Q: What is the target?

A: It is SpoVG, a septation regulator from Eubacteriales bacteria, and the binder is a nanobody. All structures and binding effects described here are inferred by computation, not observed.

Q: Here is the target sequence: MTITDIKIRKLIDEGKVRAVVSVTFDDSLVCHDIRVIAGEQREFIATPSRRTSDGTFIDIVHPINSAFRTFLEESVLKAYHEELDRRSQQQAPGE

And here is the starting nanobody: QVQLVESGGGSVQAGGSLRLSCAASGYTYYISAMGWFRQAPGKEREGVAALDIFQDEIYYADSVKGRFTVSLDNAKNTVYLQMNSLKPEDTALYYCAAQPVNGGGSPSGKRPLYWGQGTQVTVSA

In silico complex, binder last:
């Protein structure tokens, strides 16, 4: 399974959530609402979830093994930092 | 490994208020959701209120909507349950619960739950 596009939908400057991201797999399937999380020692991702009737949350689109989770996470974080760099290069004078 | 410590339970008259607190310690940066469950004698444990921290989603049981408010203090890793307009049917043992982020080992998308010890709430008629 190959990642064929990553789009940073929103950058967030405050709190634990730093970005909202869409990832396209094999030019065929998109997963929305993947989020970049600022941890204490490292950044990581959170996958989309929904609430259940019993008051808990479950993941609805997610990696099912650690190798793919690592690959997805590293790919998203790379795209996130590239977008941060692009935005800093486009910052208007006098900001 | 996460430890949860509840406080704030007690006895109150109907129409009164209580605020429950649950402090989390350990690997708290990986906690993706926190919330409250309750169990009355002879009944099944039920979800009361919860926050999905990373998706900004909030859950309330229908029986508590408009009366209870769940909130989180990220700096203290503490979730609160503000309980207003309390009724005798709110009498129960209230448990704090936390869910970690999914590490990629479960095909079902279910996340394990960490549980506190519970705090008793008693509402007199």
């Amino acid at each position: 399974m190959t990642i064929t596009d990553i789009k940073i939908r929103k950058l967030i400057d405050e709190g634990k959530v730093r970005a909202v991201v869409s990832v396209t797999f094999d030019d065929s399937l998109v997963c929305h609402d993947i989020r970049v999380i600022a941890g204490e020692q490292r950044e990581f991702i959170a996958t989309p979830s929904r609430r259940t009737s019993d008051g808990t949350f479950i993941d609805i689109v997610h990696p099912i093994n650690s190798a793919f989770r690592t690959f997805l996470e590293e790919s998203v974080l790379k795209a996130y930092h590239e977008e941060l760099d692009r935005r800093s290069q486009q910052q208007a004078p006098g900001e | 490994q996460v430890q949860l410590v509840e406080s704030g339970g007690g006895s109150v008259q109907a129409g009164g208020s209580l605020r429950l607190s649950c402090a989390a310690s350990g690997y708290t940066y990986y906690i993706s959701a926190m919330g409250w469950f309750r169990q009355a004698p002879g009944k099944e444990r039920e979800g009361v209120a919860a926050l999905d921290i990373f998706q900004d989603e909030i859950y309330y049981a229908d029986s508590v909507k408009g009366r209870f408010t769940v909130s989180l203090d990220n700096a203290k890793n503490t979730v609160y349950l503000q309980m207003n307009s309390l009724k005798p049917e709110d009498t129960a043992l209230y448990y704090c619960a936390a869910q970690p982020v999914n590490g990629g080992g479960s095909p079902s998308g279910k996340r394990p739950l960490y549980w506190g010890q519970g705090t008793q709430v008693t509402v007199s008629a």

Where do they meet?

A: Mainly along the target's strands around R35, F44 and F57, and the neighboring loops. The binder's CDR1 lies by target G39 and E40, CDR2 crosses the strands, and CDR3 reaches from target T56 to R69. Numbering is sequential along each chain, with no antibody scheme.

Q: Does F54N, in the binder's CDR2, leave predicted binding intact?

A: No, it impairs it. F54 rests against target I37, F44 and A46, with a backbone hydrogen bond to R35. Asparagine loses all this and only grazes target V17. A small polar side chain probably cannot cover that hydrophobic patch, so F54 stays.

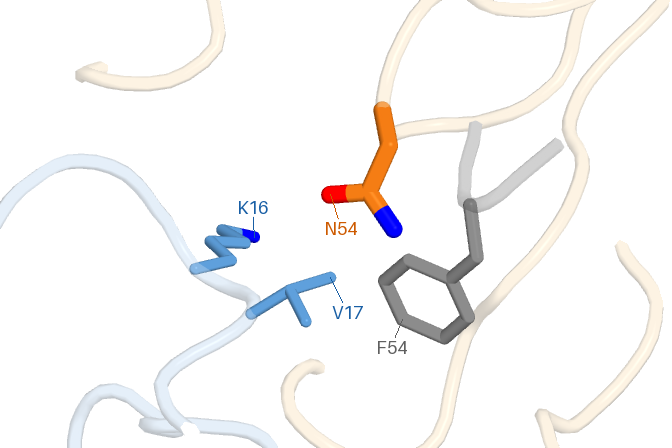
F54N near target K16 and V17, with the old binder overlaid on the new pose, the old side chain gray, the new one orange and target residues blue. Here and below, any dashes link polar atoms that lie close in one sampled model; some don't hold up in repeat predictions, and the text doesn't count them.

Q: Should G103L, in CDR3, bind worse than the best design so far?

A: No, it is predicted to bind better, and it is carried forward. Glycine hardly reaches target R69, whereas the leucine's backbone hydrogen-bonds to it. The binder's G104 also switches its backbone partner from target N65 to S66. Leucine may help by restricting a flexible loop.

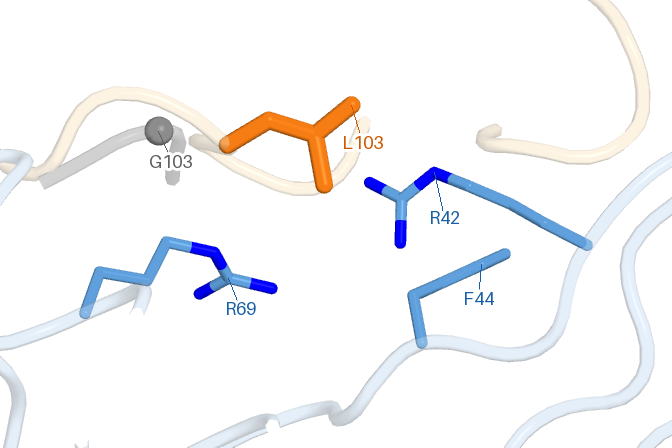
G103L with target R42, F44 and R69.

Q: Might S106A with S108E, both in CDR3, be expected to bind more poorly?

A: No, predicted binding is similar. Position 106 bonds to target H62 through its backbone, which alanine does as well as serine. Position 108 only skims the target with either side chain. Neither mutation is kept.

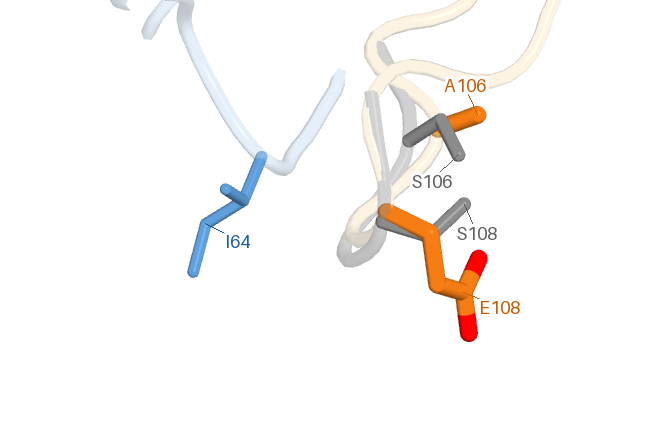
S106A and S108E with target I64.

Q: If the binder carried Q99T and G109K in CDR3, would binding get stronger?

A: No, it is predicted to weaken, and both are dropped. Q99 lies against target T56 and F57 and hydrogen-bonds to the F57 backbone, while the shorter threonine makes no lasting contact. Lysine at 109 loses glycine's backbone pairing with target D59. Either loss could be responsible.

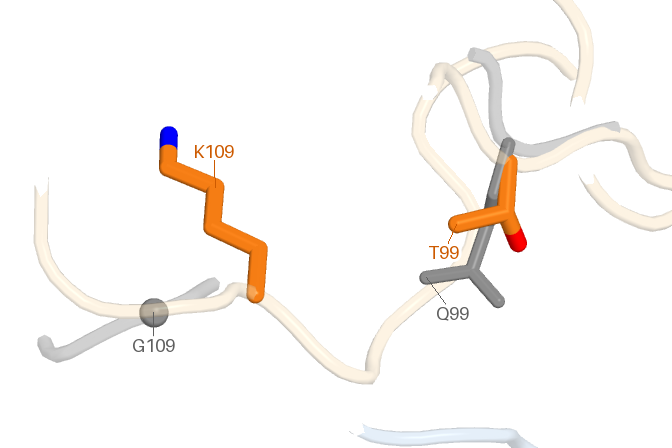
Q99T and G109K, with the old binder overlaid on the new pose and no target residue near enough to draw.

Q: Does D52T in CDR2, with L103M in CDR3, leave binding intact?

A: No, the pair impairs predicted binding and is set aside. Threonine still touches target F57 but lacks aspartate's hydrogen bond to S49. Methionine leans on target R69 without the backbone bond that leucine makes. This step cannot separate their effects.

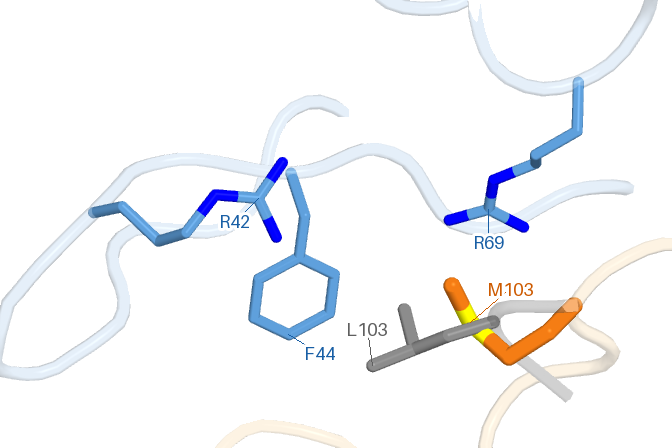
L103M with target R42, F44 and R69.

Q: Should G109M with K110E, in CDR3, bind worse than the best design so far?

A: Yes, far worse by prediction, so neither is kept. Beforehand, G109 pairs with the backbone of target D59 and K110 brushes target I58. The variant cannot be placed reliably on the target, so its contacts are unknown. Added bulk beside the strand, or a negative charge near target D59, might be the cause.

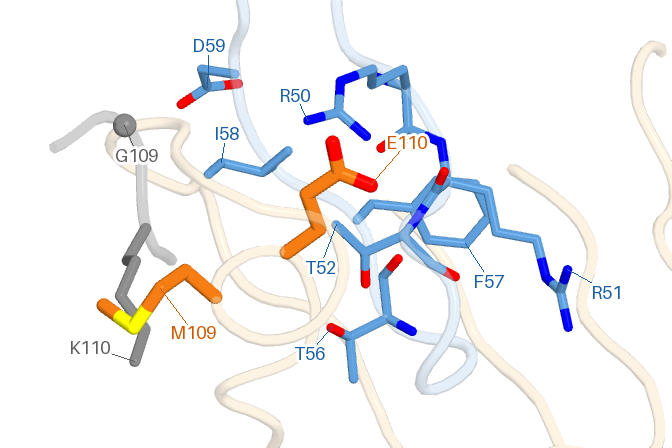
G109M and K110E overlaid on the earlier design's pose, with target residues including F57, I58 and D59.

Q: Might F54I in CDR2, with G109S in CDR3, be expected to bind more poorly?

A: No, it should be similar, and the best design so far stands. Isoleucine sits against target R35 and I37, giving up F44, A46 and the backbone bond to R35. Serine preserves the pairing with target D59. The pair seems tolerable because 54 stays hydrophobic and 109 stays small.

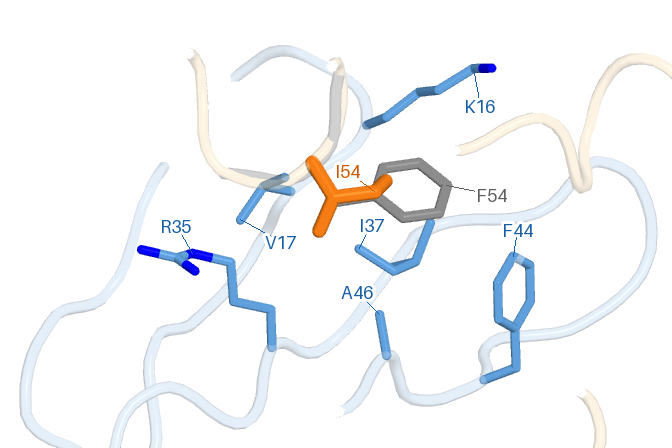
F54I with target residues including R35, I37, F44 and A46.

Q: If the binder carried N102D in CDR3, would binding get stronger?

A: No, predicted binding stays about the same, and N102 remains. Both side chains only skirt target D59 and R69, so the new charge apparently meets little attraction or repulsion.

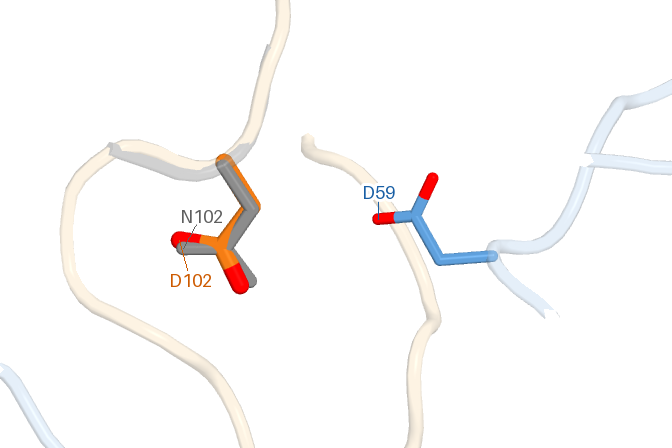
N102D with target D59.

Q: Does K110V, in CDR3, leave binding intact?

A: Yes, the prediction is essentially untouched. Lysine and valine each make only glancing contact with target I58, which suggests the positive charge is dispensable. The mutation is not carried forward.

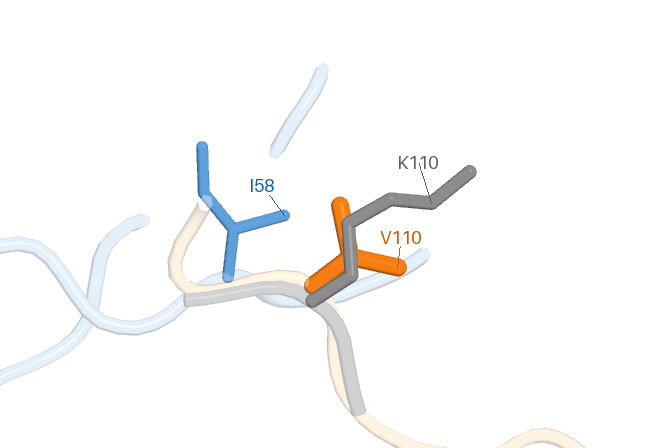
K110V with target I58.

Q: Should Q55N, in CDR2, bind worse than the best design so far?

A: No, it is predicted to bind about equally. Glutamine lies against target R35, and the shorter asparagine hydrogen-bonds to it instead. Either amide seems to suit this arginine, and Q55 stays.

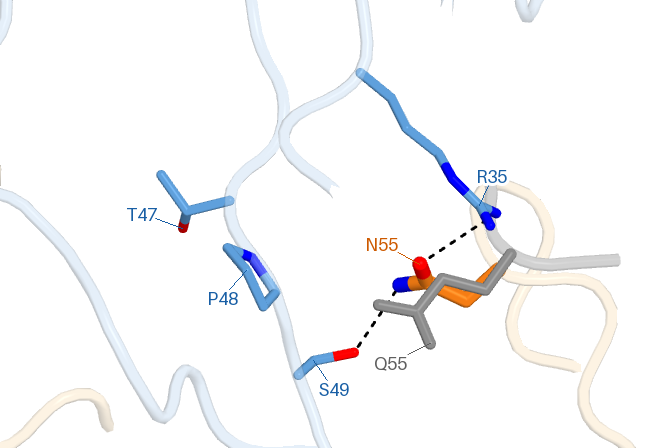
Q55N with target R35, T47, P48 and S49.

Q: Might Y29K in CDR1, with G109Q in CDR3, be expected to bind more poorly?

A: Yes, poorer binding is expected, and both are discarded. Tyrosine covers target G39 and E40, while lysine touches only E40 and forms no salt bridge. Glutamine keeps the pairing with target D59 and adds contact with I58, but the binder's 104 and 106 lose their bonds to target S66 and H62. Lost CDR1 coverage or a shifted CDR3 could each matter.

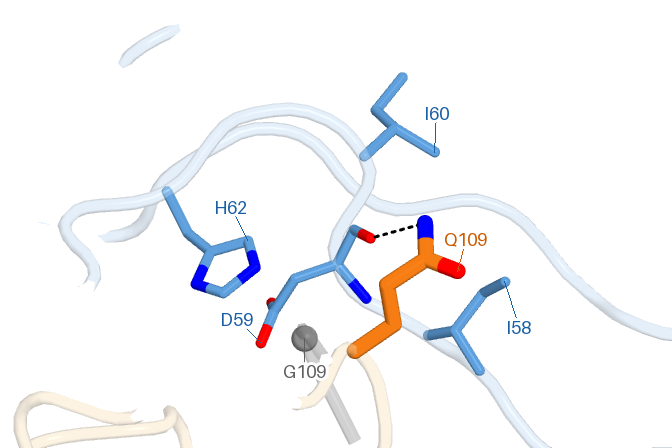
G109Q with target I58, D59, I60 and H62.

Q: If the binder carried Y29D in CDR1 and G104Y in CDR3, would binding get stronger?

A: Yes, it is predicted to strengthen, and both join G103L. Aspartate keeps contact with target G39 and E40 and adds a hydrogen bond to the E40 backbone, despite their like charges. Tyrosine at 104 retains the backbone pairing with target S66 and now also rests against it. Either gain may contribute.

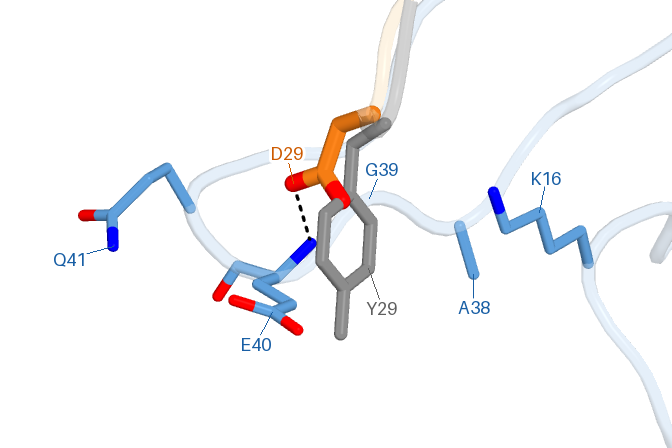
Y29D with target residues including G39, E40 and Q41.

Q: Does N102I, in CDR3, leave binding intact?

A: Yes, predicted binding is essentially unchanged, so N102 is retained. In this design, position 102 bonds to target R69 through its backbone, and isoleucine does the same. That probably explains why such a different side chain is tolerated.

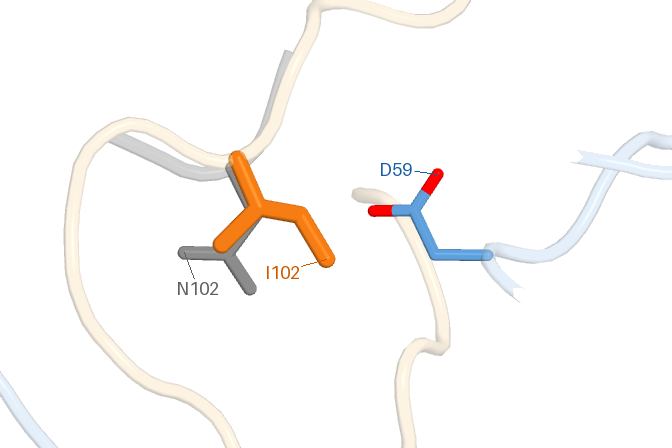
N102I with target D59.

Q: Should the reversions D29Y and L103G, in CDR1 and CDR3, bind worse than the best design so far?

A: Yes, the prediction is worse, so D29 and L103 stay. Tyrosine still covers target G39 and E40 but loses the hydrogen bond to the E40 backbone. Glycine actually makes a backbone bond to target R69, which leucine only brushes here. That bond is therefore unlikely to be the whole reason for leucine's earlier benefit.

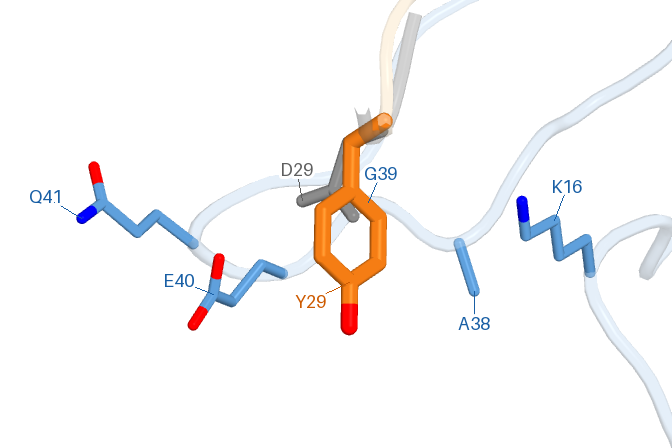
D29Y with target residues including G39, E40 and Q41.

Q: Might F54Q, in CDR2, be expected to bind more poorly?

A: Yes, poorer binding is expected, and F54 stays. Glutamine keeps the contacts with target R35 and A46 and adds hydrogen bonds to S49 and the T47 backbone. However, it leaves target V17, I37 and F44. As with asparagine, polarity seems a poor substitute for hydrophobic coverage.

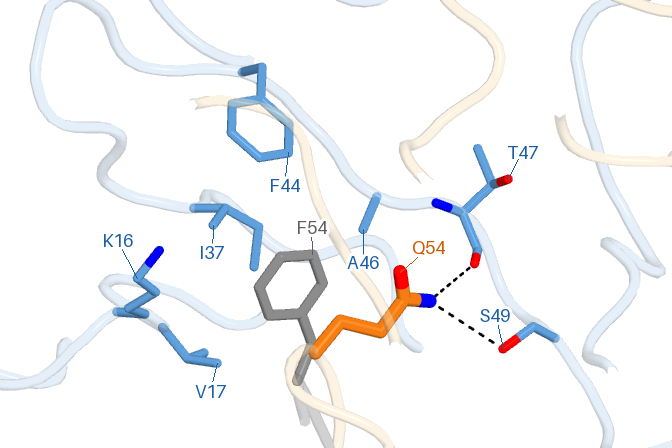
F54Q with target residues including I37, F44, A46, T47 and S49.

Q: If the binder carried L103G and S106G in CDR3, would binding get stronger?

A: No, it is predicted to weaken, and neither is kept. Position 103 trades faint contacts with target R42 and R69 for a faint one with D59. Position 106 loses its backbone bonds to target H62 and P63. The extra glycines plausibly leave the loop too loose to hold them.

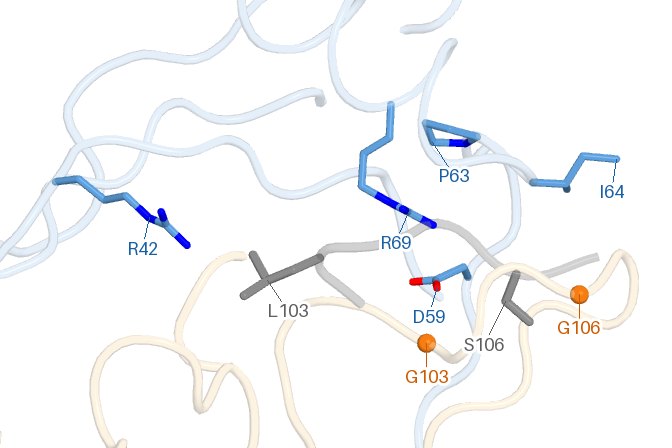
L103G and S106G with target residues including R42, P63, I64 and R69.

Q: Does P100L, in CDR3, leave binding intact?

A: Yes, it improves predicted binding and is carried forward. Neither proline nor leucine touches the target consistently, so direct contacts don't explain the gain. Removing proline's backbone constraint may let the loop settle differently, and the binder's R111 does gain a hydrogen bond to the backbone of target T47.

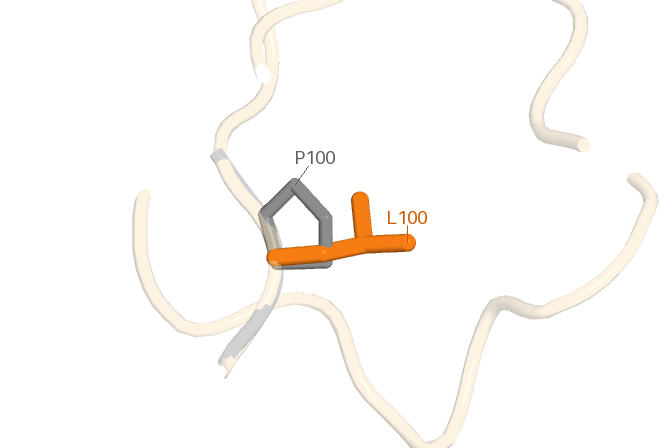
P100L, with no target residue near enough to draw.

Q: Should D29E in CDR1, with D52N in CDR2, bind worse than the best design so far?

A: No, it is predicted to bind better, and both are kept. Glutamate preserves the hydrogen bonds that aspartate now makes to the backbone of target E40 and Q41, and its longer side chain also lies against Q41. Asparagine stays against target F57 and restores the S49 hydrogen bond that D52 lacks by this stage. The binder's D56 also gains a salt bridge to target R35. The credit cannot be divided between the mutations.

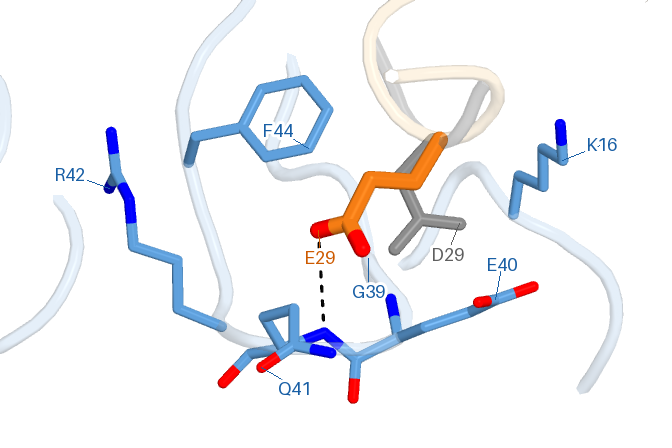
D29E with target residues including G39, E40 and Q41.

Q: Which design is best overall?

A: The one carrying Y29E, D52N, P100L, G103L and G104Y. It is predicted to bind far better than the start, with a confidently modelled interface.

Its sequence is: QVQLVESGGGSVQAGGSLRLSCAASGYTEYISAMGWFRQAPGKEREGVAALNIFQDEIYYADSVKGRFTVSLDNAKNTVYLQMNSLKPEDTALYYCAAQLVNLYGSPSGKRPLYWGQGTQVTVSA

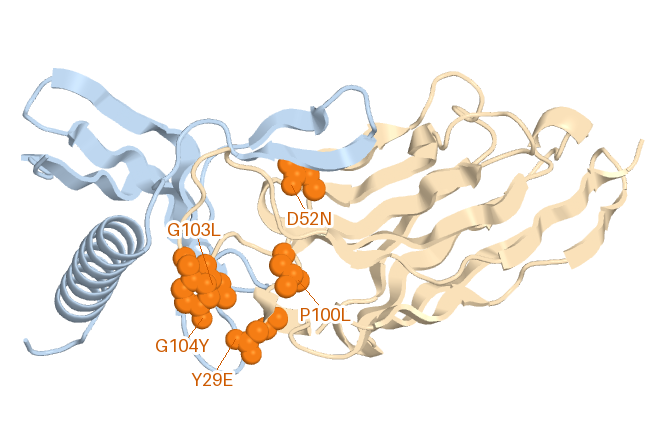
The final complex, with the target pale blue, the binder pale orange and side chains that differ from the start as orange spheres.

Q: What does this target want from a binder?

A: The predictions favor a hydrophobic residue at binder 54, with phenylalanine covering target I37, F44 and A46. Beside it, an amide at 55 and aspartate at 56 meet target R35, and asparagine at 52 reaches S49. At binder 29, the favored designs have an acidic side chain bonding to the backbone of the target's E40–Q41 loop, although that position always changes alongside another.

In CDR3, the favored designs keep Q99 against target T56 and F57, R111 paired with target D59, and backbone bonds from 104, 106 and 109 to target S66, H62, P63 and D59. Leucine is favored at 100 and 103, perhaps for loop shape, and tyrosine at 104 is part of an improving pair. Binder 102, 108 and 110 tolerate some substitution.

The predictions argue against small or mid-sized amides at 54 and a return to glycine at 103. They also suggest keeping 109 small, since every variant with a long side chain there fares worse, though each carries a second mutation.